# Shaping a nanobody against a DUF1893 protein

The target is a DUF1893 domain-containing protein from a Synergistaceae bacterium. The site on it combines beta strands, a neighbouring helix and adjoining loops.

Target sequence: MMVKDELTVPNDVIQRARSIIAAGEAGCILIKDGHITDIEKGRGLSPLMGLYRKKGNKLEGAFVVDKVVGKAAAMLCVCAGAKGVFAELISLPAAEYLKDRRIPRSWAELSVNIKNRQGDGICPMESSVLDEEDPQAGLKKICDTLEKIKKLETIKEL

Starting nanobody: QVQLVESGGGLVQAGDSLRLSCAASGRTSSNYLEGWFRQALGKEREFVAVINSSGSSTYYTDSVKGRFTISRDNAKNTVYLQMNSLKPEDTAVYYCARQEPGRRFGTDVVDTFDYWGQGTQVTVSS

Residues are numbered sequentially along each chain, not by an antibody scheme. Every verdict on binding here, like every structure, comes from prediction rather than measurement.

At the start, the nanobody's CDR3 loop runs along the target strand carrying R105, S106 and W107, while CDR1 and CDR2 cover target L92, P93 and V112. Each trial changes the parent, the best design so far, and is compared with it.

## CDR3 and the target strand

Trial 1, D108V+V109T, is predicted to bind far worse. In the parent, binder V109 sits against target L92 and L110, while binder D108 only grazes target W107. The variant has no reliable pose. A hydroxyl may be unwelcome between those leucines, but either change could be responsible.

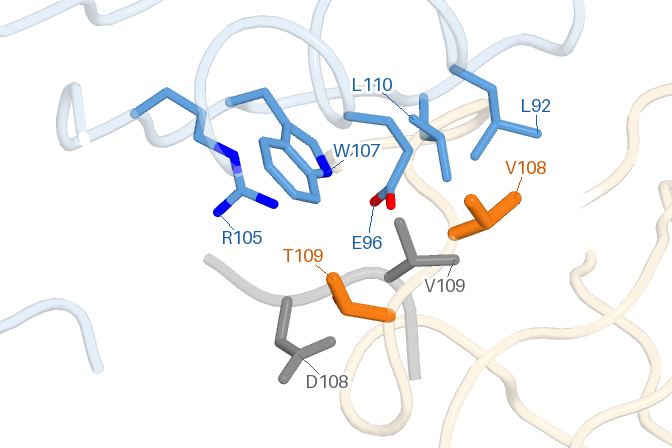
D108V+V109T laid onto the parent's pose, with old side chains in gray, new ones in orange and target residues, including L92, W107 and L110, in blue. The close-ups each come from a single predicted structure, whose polar contacts are dashed; a bond that most other predictions lack is treated as absent in the text.

Trial 2, S57A+T107A, leaves predicted binding about the same. Binder A57 still meets target V112. Binder A107 loses the threonine's contact with target S106 but keeps the backbone hydrogen bond to target R105, so both hydroxyls seem dispensable here. The parent stays.

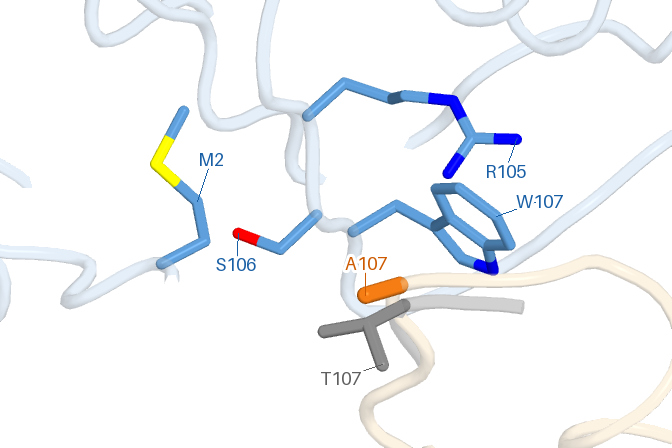
T107A beside target R105, S106 and W107.

In trial 3, L33V+F105L is expected to make little difference. Binder V33 keeps the contact with target V112, and binder L105 stays on target F86 while trading S106 for A108. Elsewhere, some packing is gained and some lost. Smaller hydrophobic side chains appear tolerated, but the pair is not kept.

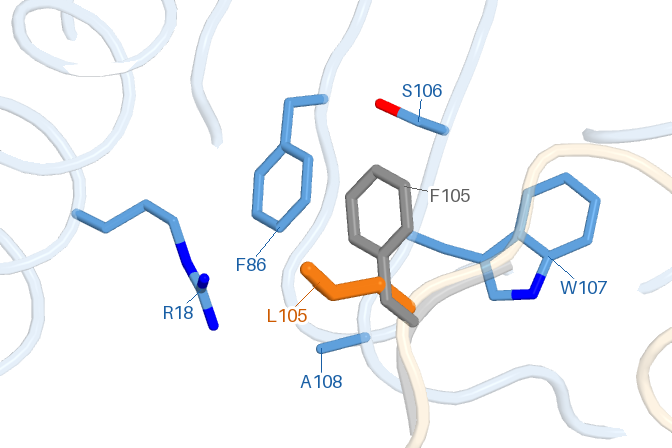
F105L near target F86, S106 and A108.

Trial 4, F105L+D108N, is predicted to bind better and becomes the parent. Binder L105 again rests on target F86 and A108, binder N108 only skims target R105 and W107, and binder L33 leaves target V112. These contacts do not clearly explain the gain, and since F105L had a different partner before, neither change can take sole credit.

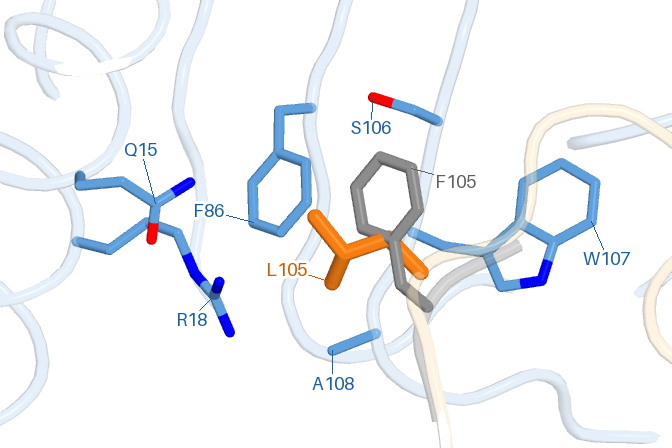
F105L among target R18, F86, W107 and A108.

## The hydrophobic surface from helix to strand

Trial 5, L33W+Y59K, is predicted to weaken binding sharply. Binder L33 had been touching target L110, and binder Y59 lay over target L92 and P93 on the helix. The variant cannot be placed with confidence. Tryptophan may be too bulky, and charged lysine is plausibly a poor replacement for a ring covering a nonpolar surface.

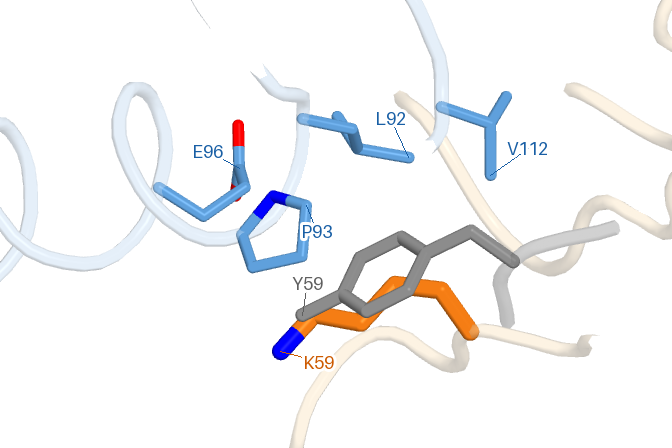
Y59K with target L92, P93, E96 and V112.

In trial 6, N108D+T112I is expected to hurt. Binder D108 remains at the fringe of the interface. Binder I112 keeps the threonine's contact with target W107 and adds target L110, but binder V109 loses its hold on that same leucine. The isoleucine may be displacing an existing contact.

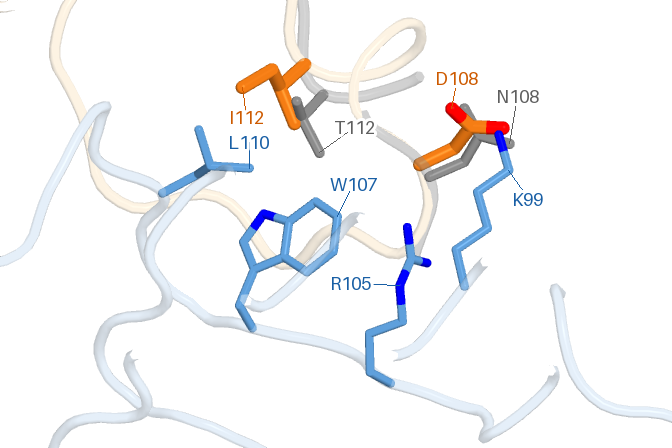
N108D+T112I near target K99, R105, W107 and L110.

Trial 7, L33P+N108D, is predicted to bind about as well as the parent, which stays. Binder position 33 moves from target L110 to V112, and binder D108 merely brushes target W107. Binder F47 and V50 gain packing, while binder S57 shifts to target I122 and loses a hydrogen bond to target K115. The gains and losses may cancel.

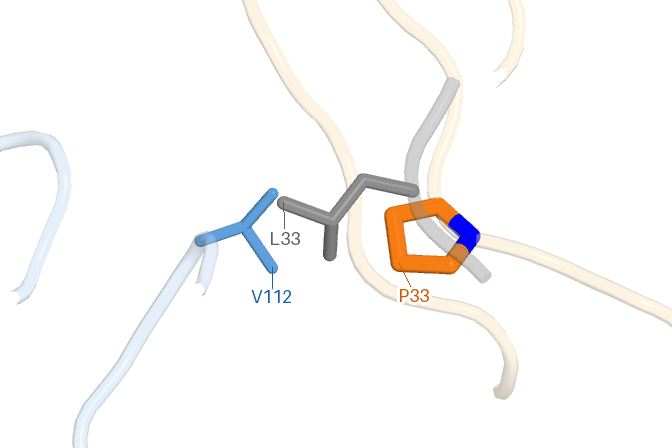
L33P beside target V112, with the old binder laid onto the new pose.

## The centre of CDR3

With G106F+N108L, trial 8 is predicted to bind much worse. The parent's G106 pairs backbone to backbone with target W107, whereas its N108 makes little contact. No dependable pose emerges for the variant. Glycine has no side chain and may allow a close approach that phenylalanine blocks, though the leucine could also contribute.

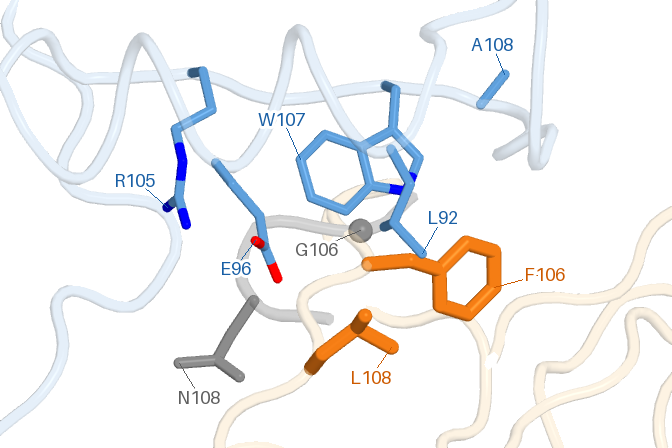
G106F+N108L with target R105, W107 and A108.

Trial 9, L105P+N108D, is predicted to weaken binding. Binder L105 was seated on target F86 and A108, but proline hardly reaches target W107 and A108, and binder D108 stays peripheral. Binder V109 also loses target L110, although new contacts form elsewhere. The missing leucine packing is a plausible cause.

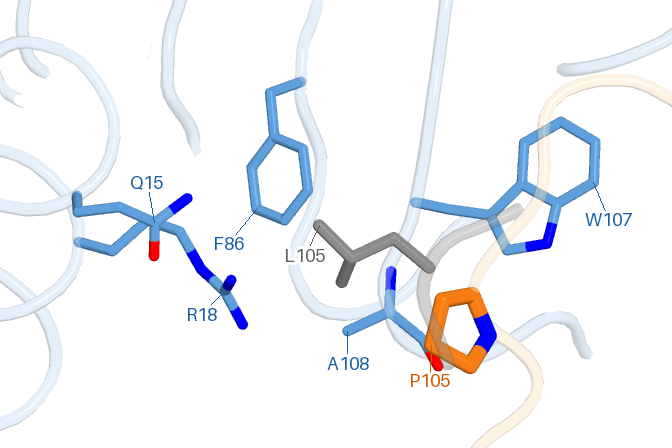
L105P near target F86, W107 and A108.

In trial 10, L105D+V109A is expected to hurt badly. Aspartate brings a charge to where binder L105 met target F86 and A108. Alanine trims a side chain that touched target L92, W107 and L110. With no trustworthy pose, damage to both hydrophobic patches is only an inference.

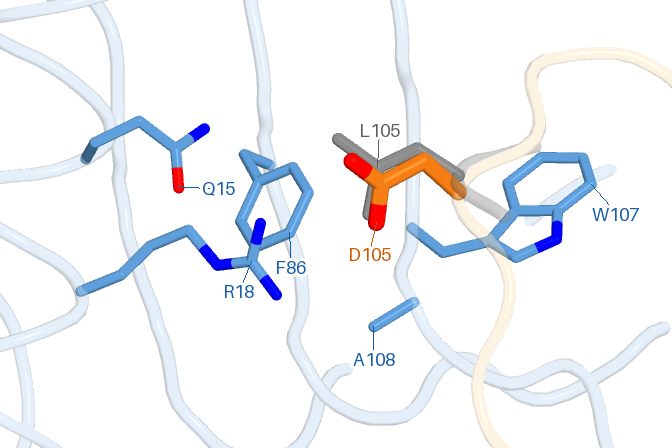
L105D with target R18, F86 and A108.

Trial 11, I51V+V109Y, leaves predicted binding essentially unchanged. Binder position 51 scarcely meets target V112 either way. Binder Y109 keeps the valine's partners, extends to target A95 and E96, and hydrogen bonds to target E96 and R105. There seems to be room for a ring, yet the added contacts bring no clear benefit, and the pair is dropped.

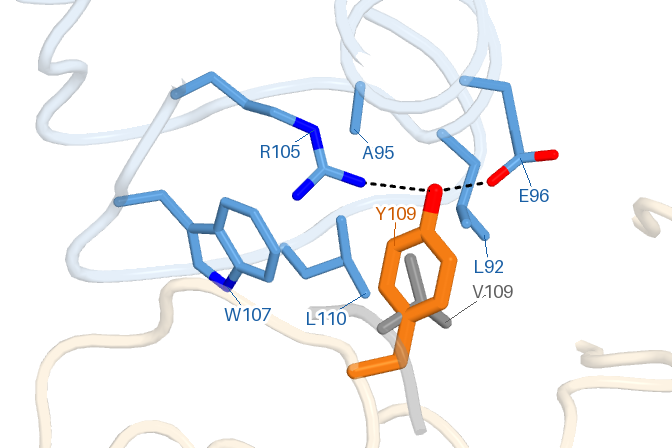
V109Y among target L92, A95, E96, R105, W107 and L110.

## The target loop and the strand edge

Trial 12, S56N+G102N, is predicted to strengthen binding, and both changes carry forward. In CDR2, binder S56 had hydrogen bonded to target K115, whereas the longer N56 reaches the backbone of target G119. Binder T58 also gains a backbone hydrogen bond to target N113. Binder position 102 has no stable target contact before or after. A better fit of CDR2 may explain the gain, but an indirect effect of G102N remains possible.

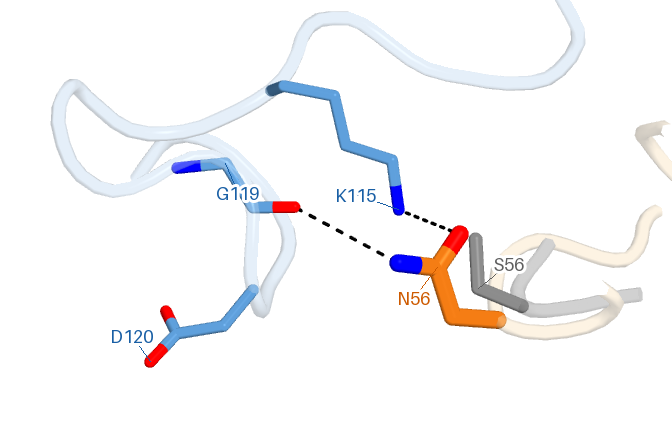
S56N beside target K115, G119 and D120.

Trial 13, G106E+V109M, is predicted to bind far worse. Binder E106 keeps the backbone bond to target W107 and now presses against that residue, while binder M109 retains target L92 and L110. Binder positions 109 and 112 both lose target W107, and binder T58 loses its new bond. As in trial 8, a side chain replacing the glycine may crowd the strand, though again it is not tested alone.

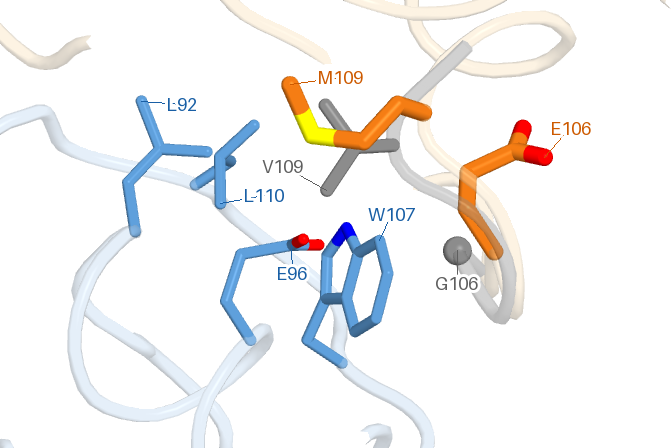
G106E+V109M around target L92, E96, W107 and L110.

In trial 14, N56T+L105I is expected neither to help nor to hurt. Binder T56 gives up the bond to target G119 and only grazes target K115. Binder I105 holds target F86 and A108 and adds W107, so it looks like a workable substitute for leucine. The parent is retained.

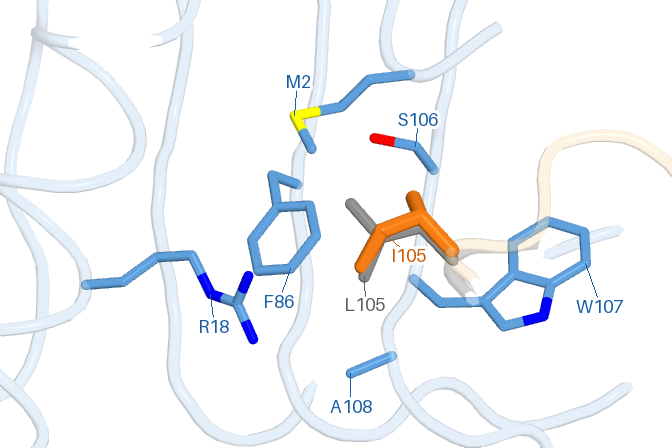
L105I against target F86, W107 and A108.

## Polar and charged residues around the site

Trial 15, Q99L+N108D, is predicted to bind better and becomes the parent. Binder Q99 hardly reached target L110, but the nonpolar L99 settles against it. Binder D108 now forms salt bridges with target K99 and R105. Together these may outweigh the packing lost by binder V109 and T112. Aspartate formed no such bridges in earlier designs, so its value seems to depend on its surroundings.

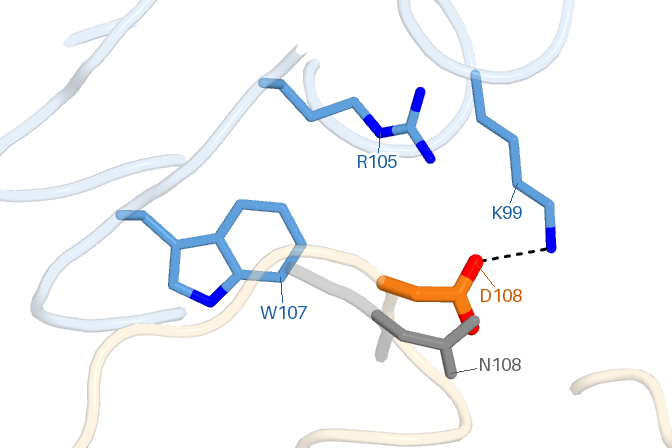
N108D with target K99, R105 and W107.

Trial 16, N56D+T58Y, makes no real difference to predicted binding. In this parent, binder N56 hydrogen bonds to target K115, and aspartate turns that into a salt bridge. Binder position 58 barely reaches target V112 and N113 with either side chain. The charge pair may only repay the cost of shedding water. Neither change is kept.

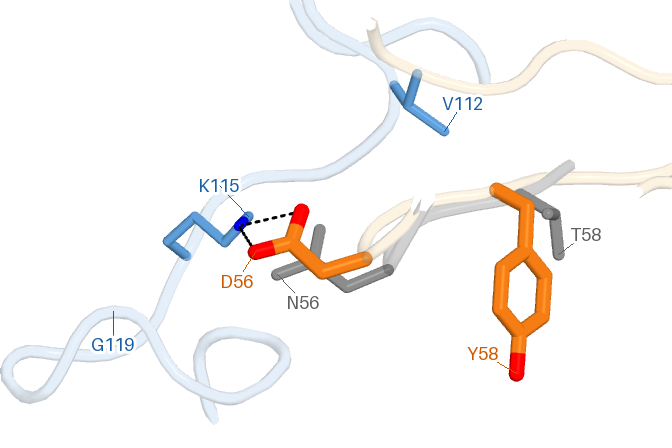
N56D+T58Y near target V112, K115 and G119.

With N56D+T107Y, trial 17 is predicted to roughly match the parent and is set aside. The salt bridge to target K115 appears again. Binder Y107 preserves the threonine's strand contacts and reaches target V3 and K4, while binder S57 loses a hydrogen bond to target N113. Alanine was also tolerated at binder position 107, which suggests that its backbone matters more than its side chain.

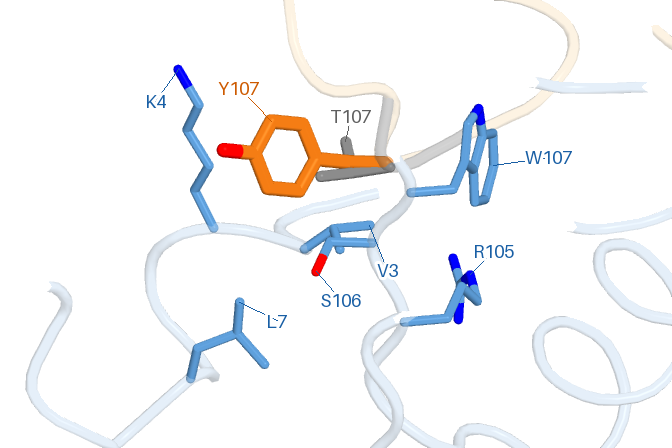
T107Y with target V3, K4, R105 and S106.

Trial 18, T58Q+T112D, is expected to leave binding much as it was. Both binder positions go from glancing contact to hydrogen bonding: Q58 through a backbone bond to target N113, and D112 with target W107, against which it also rests. The contacts do not explain why no gain follows, and the parent stands.

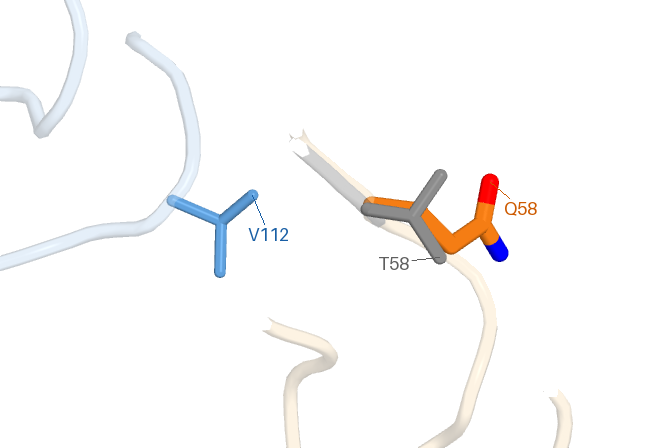
T58Q beside target V112.

## The whole interface

The best design is the one from trial 15, which is predicted to bind far better than the start and has a confidently modelled interface. It carries S56N+Q99L+G102N+F105L, with binder position 108 back at its original aspartate.

Final nanobody: QVQLVESGGGLVQAGDSLRLSCAASGRTSSNYLEGWFRQALGKEREFVAVINSSGNSTYYTDSVKGRFTISRDNAKNTVYLQMNSLKPEDTAVYYCARLEPNRRLGTDVVDTFDYWGQGTQVTVSS

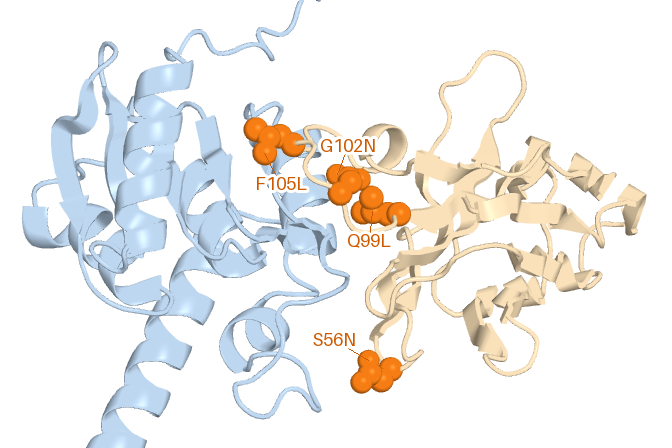
The final complex, with the target in pale blue, the binder in pale orange and side chains that differ from the start as orange spheres.

The predictions favor a CDR3 lying close along the target strand, with binder G106 and T107 making backbone hydrogen bonds to target W107 and R105. Around that pairing they favor hydrophobic cover: leucine or isoleucine at binder position 105 over target F86 and A108, binder L99 on target L110, and binder F47, V50 and Y59 around target L92. Valine or tyrosine suits binder position 109. Polar contacts complete the interface, with binder N56 and S57 meeting the target loop at K115 and N113, and binder D108 pairing with target K99 and R105 when its surroundings allow.

The warnings all come from paired changes, so each is tentative. The predictions argue against a large side chain in place of binder G106, and against the binder substitutions that put proline or aspartate at 105, threonine, alanine or methionine at 109, isoleucine at 112, tryptophan at 33 or lysine at 59. Extra contacts often leave predicted binding unchanged, so the priority they suggest is to preserve the close backbone pairing and the hydrophobic packing beside it.